# Side-chain replacements in an antibody Fv modelled against a DUF2007 protein

The target is a DUF2007 domain-containing protein from Gammaproteobacteria.

Target sequence: MRRVFSSNDVTETALVRDALVRNGIDVTIQNEHSGHSAVPAFRPPAEIWIRHDHDHDNARRIVGETIAALSTDALPPTWVCSICREENPQSFEACWNCGRDKPGGGRH

Starting Fv: VH: EVQLVQSGAEVKKPGASVKVSCKASGFTFTNYNIHWVRQRPGQGLEWIGWINAGNGQTMFDPKFQGKARITVDASISTAYLELSRLRSDDTAVYYCSRQNGEYWGQGTLVTVSS VL: AVVMTQTPLSLPVTLGQPASISCKSSQSVLAINGYDYLNWFQQRPGQSPKRLIYLGDLRDSGVPDRFSGSGSGTDFTLKISRVEAEDLGVYYCWQRLHYPYTFGQGTKLEIK

The site spans a strand (R3 to S6), a helix face (R60 to A68) and the following loop (S71 to P76). Target residues carry no prefix, while H: and L: mark the binder's heavy and light chains, each numbered sequentially. Initially, the light chain covers the strand and helix, and both chains surround D73.

All structures and effects on binding are computed, and none has been tested experimentally.

## H:E102D and L:G34L

The H:E102D, L:G34L variant is predicted to be a better binder than the starting Fv. In CDR-L1, glycine only grazes R60, whereas leucine lies against R3, V4 and F5. This added surface may outweigh the lost hydrogen bonds to V4 and S6. H:102 makes no steady contact in either form. The variant becomes the working design.

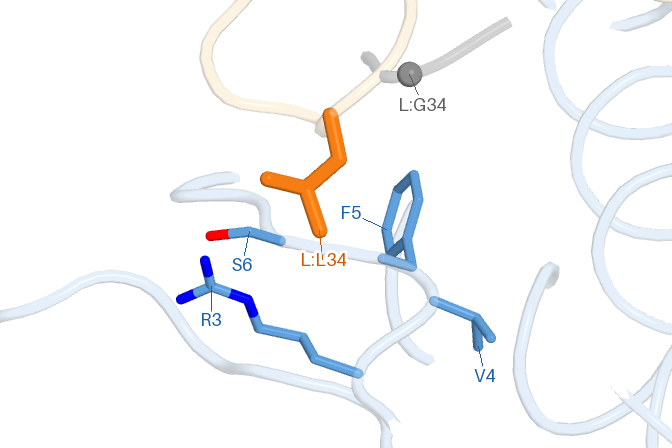
L:G34L beside R3 to S6, with the old side chain gray, the new one orange and target residues blue. The close-ups each come from a single predicted structure, whose polar contacts are dashed; the text counts only contacts that most of the models share.

## L:N33S, L:Y37E and L:L58F

With L:N33S, L:Y37E and L:L58F in place, the Fv is expected to bind better. In CDR-L2, phenylalanine keeps leucine's contacts with R60 and G64 and adds R61, plausibly because a broad ring suits long arginine side chains. L:S33 still meets F5, and L:E37 gives up a marginal contact with I67. Elsewhere, H:N100 and L:R96 engage S71, and L:Y35 regains its hydrogen bond to V4. All three replacements are carried forward.

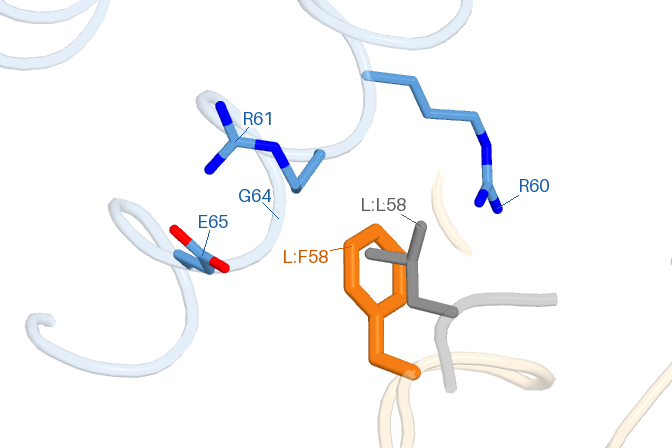
L:L58F beside R60, R61, G64 and E65.

## H:N33F, L:L55M, L:F58I and L:Y101K

Judged against the working design, these replacements confer greatly diminished predicted binding. H:F33 touches S71 but cannot supply asparagine's hydrogen bond to D73. On the helix, L:M55 loses G64, and L:I58 loses R60 and R61. L:K101 trades tyrosine's hydrogen bond and packing for a salt bridge with D73, which apparently does not compensate.

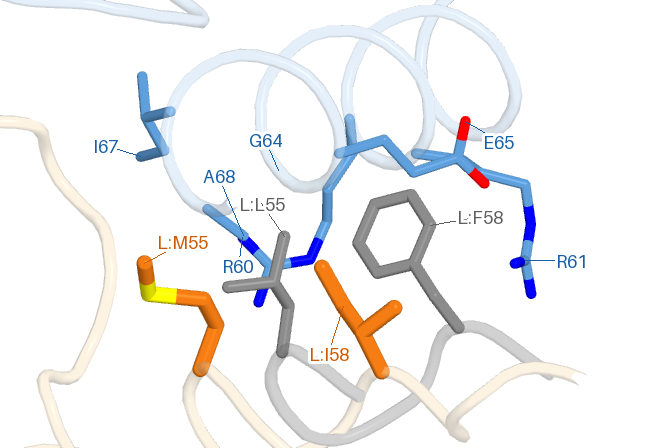
L:F58I and L:L55M beside R60, R61, G64 and I67.

## L:S33N and L:L34G

The L:S33N, L:L34G variant is predicted to be a far worse binder than the working design. Both replacements restore starting residues. Asparagine still meets F5, but glycine has no side chain to cover R3, V4 and F5. Losing leucine is the likelier cause, although the two changes are not separated.

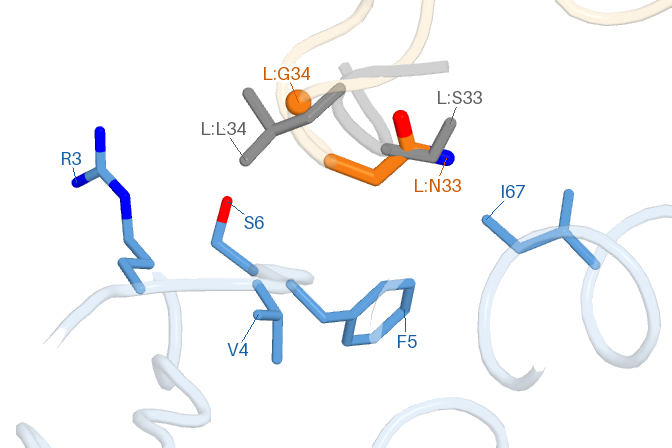
L:S33N and L:L34G beside R3 to S6 and I67.

## H:N33D and L:R96Y

With H:N33D and L:R96Y in place, the Fv is expected to bind far worse. The CDR-L3 arginine pairs with D73 and hydrogen-bonds to S71 and the T72 backbone, while tyrosine holds none of these. H:D33 bonds to S71 instead of D73, and the Fv shifts. Removing a positive charge and adding a negative one probably makes the pocket inhospitable to D73.

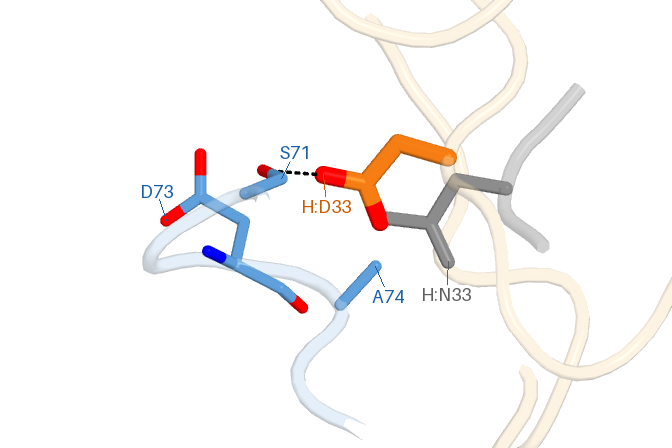
H:N33D beside S71, D73 and A74.

## L:Y54M and L:Y99H

Judged against the working design, L:Y54M with L:Y99H confers diminished predicted binding. Methionine preserves the framework contact with A68. In CDR-L3, histidine rests against L75, giving up tyrosine's packing and backbone hydrogen bond at A74, perhaps because it is shorter.

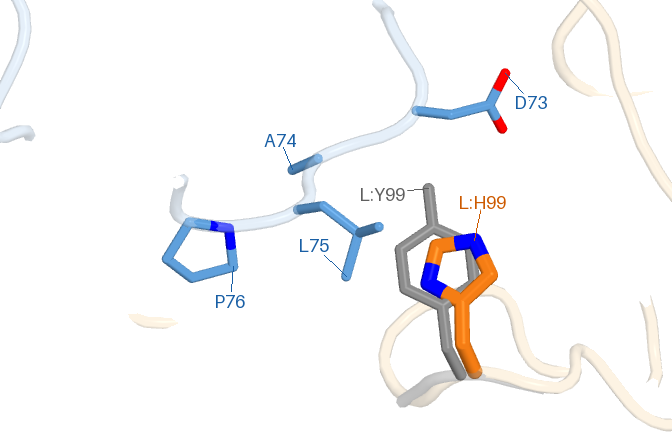
L:Y99H beside D73 to P76.

## H:N33D, L:L34I and L:L55I

This variant is predicted to be a far worse binder than the working design. Both isoleucines keep the leucines' partners. In CDR-H1, however, H:D33 puts a negative charge beside D73, where asparagine offers a hydrogen bond. Repulsion may explain why the Fv moves and L:Y99 loses A74.

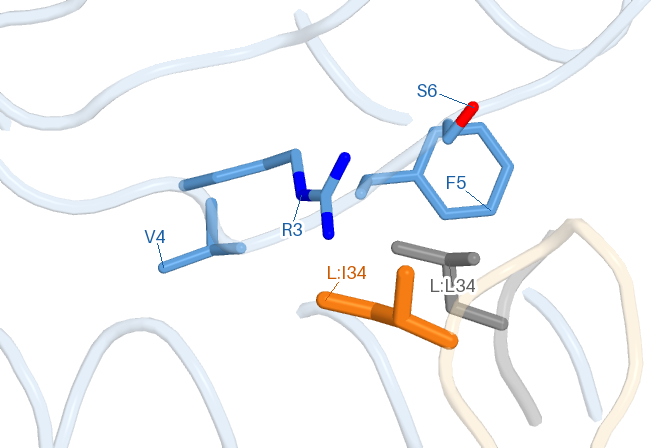
L:L34I beside R3 to S6.

## L:I32D and L:Y99F

With L:I32D and L:Y99F in place, modelled binding is much weaker. Aspartate loses isoleucine's nonpolar contact with P45, and phenylalanine lacks the hydroxyl that bonds to the A74 backbone. Neither new residue holds a steady contact, and the Fv changes position.

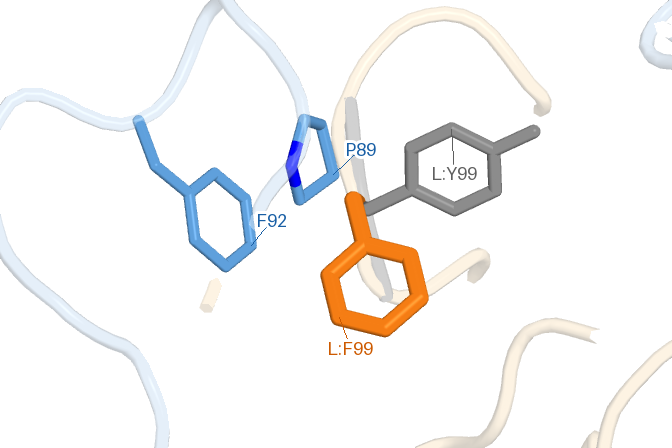
L:Y99F near P89 and F92, with the old binder laid onto the new pose.

## L:S33Y, L:Y54Q and L:L55R

Judged against the working design, these replacements sharply diminish predicted binding. L:S33 normally meets F5, L:Y54 meets A68, and L:L55 covers G64 and I67. Added bulk and charge may suit these nonpolar surfaces poorly, but the variant cannot be placed reliably, so its contacts are unknown.

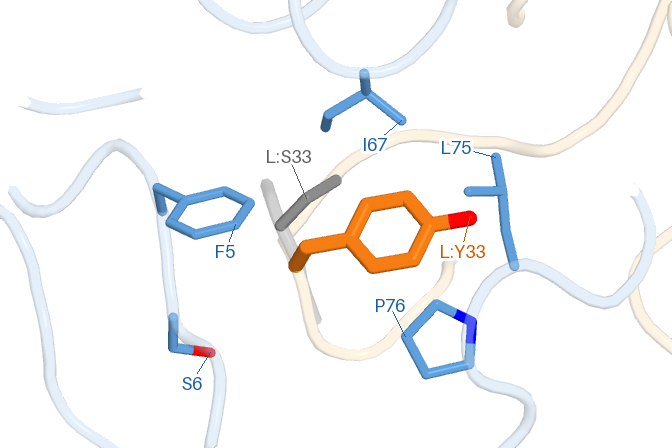
L:S33Y with F5, S6, I67, L75 and P76.

## L:S33T and L:L55Y

The L:S33T, L:L55Y variant is predicted to be about as good a binder as the working design. Threonine keeps F5, and tyrosine adds A68 to leucine's G64 and I67. L:Y35 moves its hydrogen bonding from strand to helix, while H:N100 loses S71. Gains and losses appear to cancel, and the working design stays unchanged.

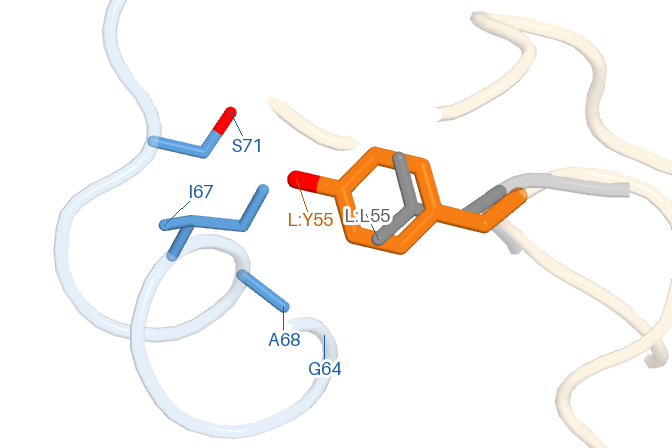
L:L55Y beside G64, I67, A68 and S71.

## L:Y54K and L:R96L

With L:Y54K and L:R96L in place, the Fv is expected to bind far worse. No dependable complex emerges. Leucine cannot reproduce arginine's salt bridge to D73 or its neighbouring hydrogen bonds, and lysine replaces the ring on A68 with a charged chain. Either could contribute.

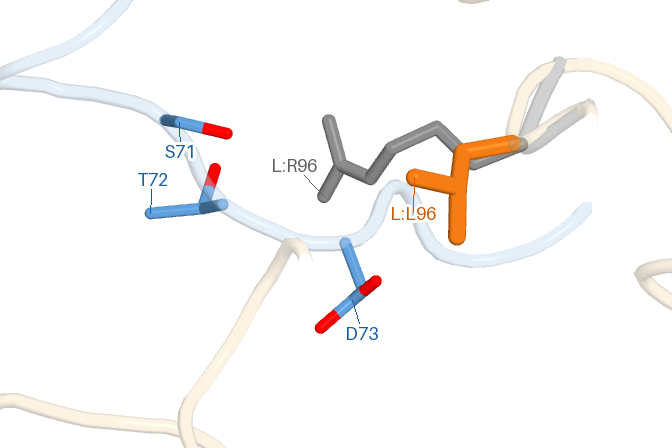
L:R96L beside S71, T72 and D73, with the variant laid onto the earlier pose.

## H:N33R, H:Q57I and L:F58Q

Judged against the working design, these replacements confer much weaker predicted binding. H:R33 exchanges a hydrogen bond for a salt bridge with D73, but the Fv shifts and H:W50 loses that residue, suggesting crowding. L:Q58 only brushes R60 and R61 and leaves G64, while H:I57 loses a faint contact with L75.

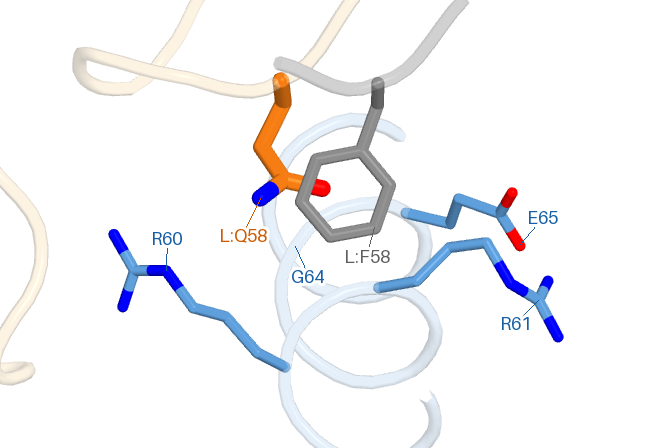
L:F58Q beside R60, R61, G64 and E65.

## H:N31D, H:Q99L, H:G101N and L:D57Q

This variant is predicted to be a better binder than the working design. None of the new heavy-chain residues touches the target steadily, H:L99 loses glutamine's hold on S71, and L:Q57 turns a salt bridge with R60 into a hydrogen bond. These contacts do not explain the gain. It may be indirect, since H:N100 in CDR-H3 now hydrogen-bonds to D73. All four replacements enter the working design.

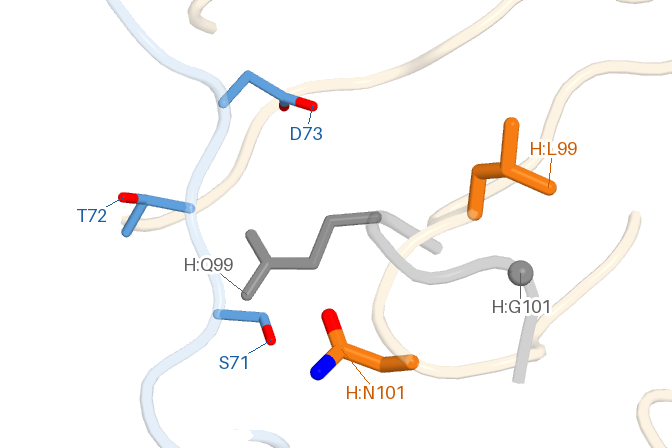
H:Q99L and H:G101N beside S71, T72 and D73.

## L:I32L, L:S33Y and L:L34W

With L:I32L, L:S33Y and L:L34W in place, the Fv is expected to bind far worse. In the working design, this stretch fits against R3, F5, S6 and P45, and the L:S33 backbone bonds to that of S6. Large rings may not fit there, though the variant's placement is too uncertain to tell.

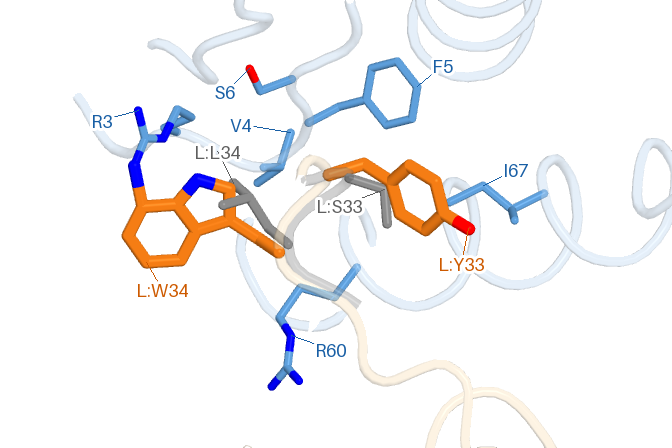
L:S33Y and L:L34W with R3 to S6, R60 and I67.

## L:I32T, L:Y35F, L:Y54S and L:F58Y

Judged against the working design, these replacements greatly diminish predicted binding. The modelled arrangement is unreliable, so explanations are tentative. L:F35 lacks the hydroxyl that bonds to V4, L:T32 offers less nonpolar surface to S6 and P45, and L:S54 removes the ring over G64 and A68. L:Y58 adds a hydroxyl to the ring that meets R60 and R61.

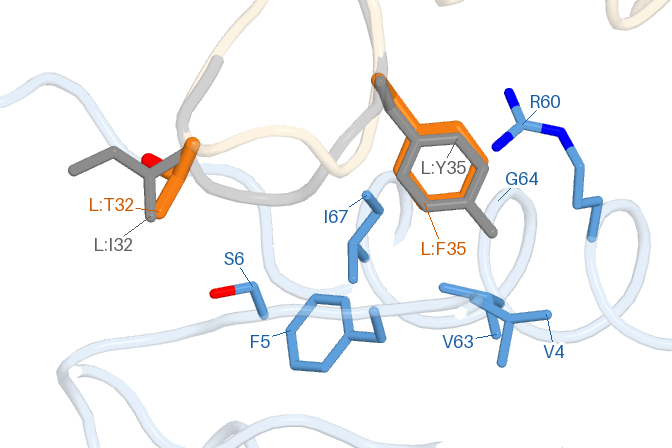
L:Y35F and L:I32T near V4, S6, R60 and I67, with the variant laid onto the earlier pose.

## H:W50I and L:Y35S

The H:W50I, L:Y35S variant is predicted to be a far worse binder than the working design. H:W50 in CDR-H2 flanks D73, and L:Y35 bridges V4 on the strand with R60, V63 and I67 on the helix. Smaller residues probably leave gaps at both places, and no well-defined complex results.

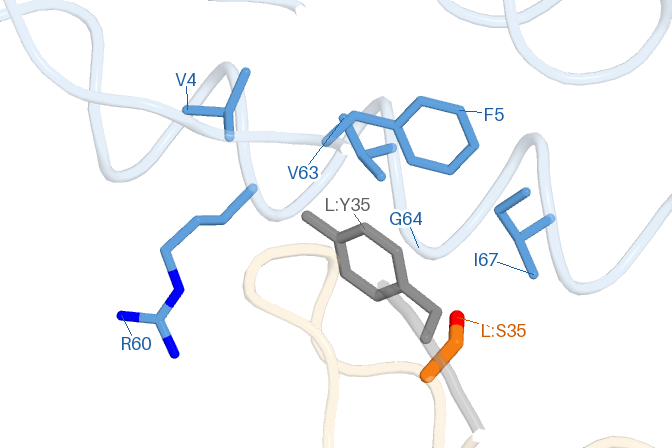
L:Y35S with V4, F5, R60, V63, G64 and I67.

## L:I32D and L:Y99F on the current working design

With L:I32D and L:Y99F in this newer background, modelled binding is again much weaker. This time the Fv finds no convincing orientation. The likely costs are isoleucine's contacts with S6 and P45 and tyrosine's hydrogen bond to A74.

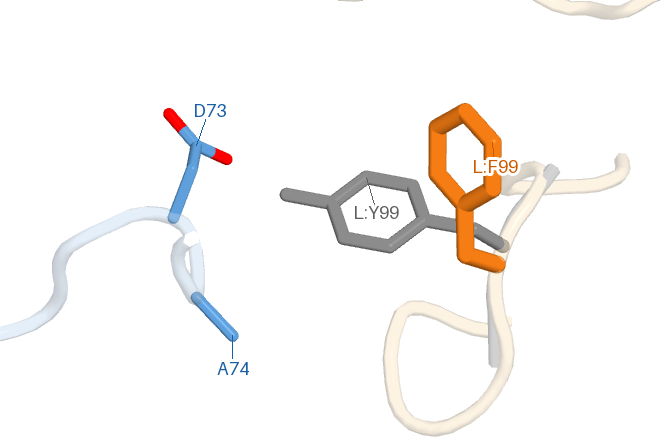
L:Y99F beside D73 and A74, with the variant laid onto the earlier pose.

## L:S33D, L:F58M and L:Y99F

Judged against the working design, these replacements confer far poorer predicted binding. Aspartate brings charge to the position facing F5, methionine removes the ring against R60, R61 and G64, and phenylalanine drops the hydroxyl directed at A74. The new contacts cannot be established, leaving the cause unresolved.

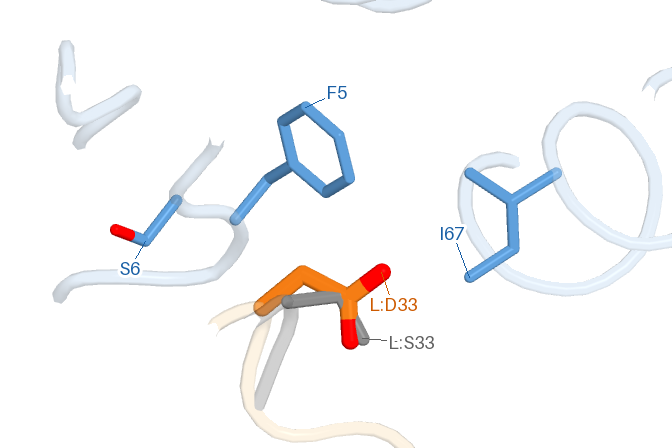
L:S33D near F5, S6 and I67, with the variant laid onto the earlier pose.

## The final design

The best design carries H:N31D, H:Q99L, H:G101N, H:E102D, L:N33S, L:G34L, L:Y37E, L:D57Q and L:L58F. Its interface is modelled with confidence, and it is predicted to bind far better than the starting Fv.

Final Fv: VH: EVQLVQSGAEVKKPGASVKVSCKASGFTFTDYNIHWVRQRPGQGLEWIGWINAGNGQTMFDPKFQGKARITVDASISTAYLELSRLRSDDTAVYYCSRLNNDYWGQGTLVTVSS VL: AVVMTQTPLSLPVTLGQPASISCKSSQSVLAISLYDELNWFQQRPGQSPKRLIYLGQFRDSGVPDRFSGSGSGTDFTLKISRVEAEDLGVYYCWQRLHYPYTFGQGTKLEIK

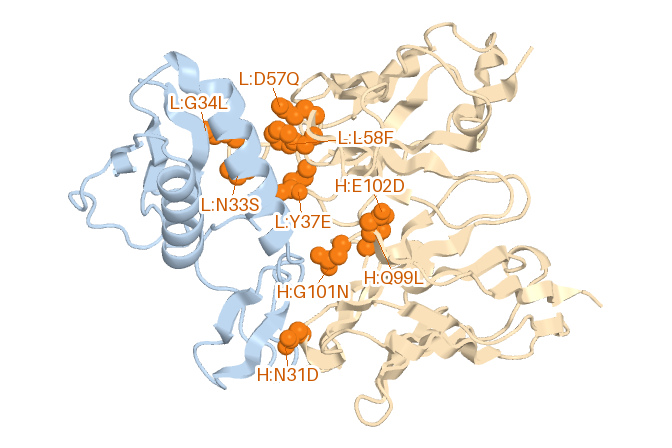
The final complex, with the target pale blue, the binder pale orange and side chains that differ from the start as orange spheres.

## What this target wants from a binder

Around D73, the predictions favor a positive charge at L:R96, hydrogen-bond donors at H:N33, H:H35, H:N100 and L:Y101, and an aromatic wall at H:W50. Nearby, they favor tyrosine at L:99, whose hydroxyl can reach the A74 backbone.

Along the strand, they favor nonpolar L:I32 and L:L34 around a small, uncharged L:33, with L:Y35 spanning strand and helix. On the helix, they favor rings at L:54 and L:58, leucine or possibly tyrosine at L:55, and a polar partner for R60 at L:57 that need not be charged.

They disfavor acidic or bulky residues at H:33 and L:33, and the loss of L:R96, the L:L34 side chain or the hydroxyls of L:Y35 and L:Y99. An extra salt bridge to D73 does not ensure better predicted binding. Because every variant combines replacements, these preferences for individual positions remain inferences.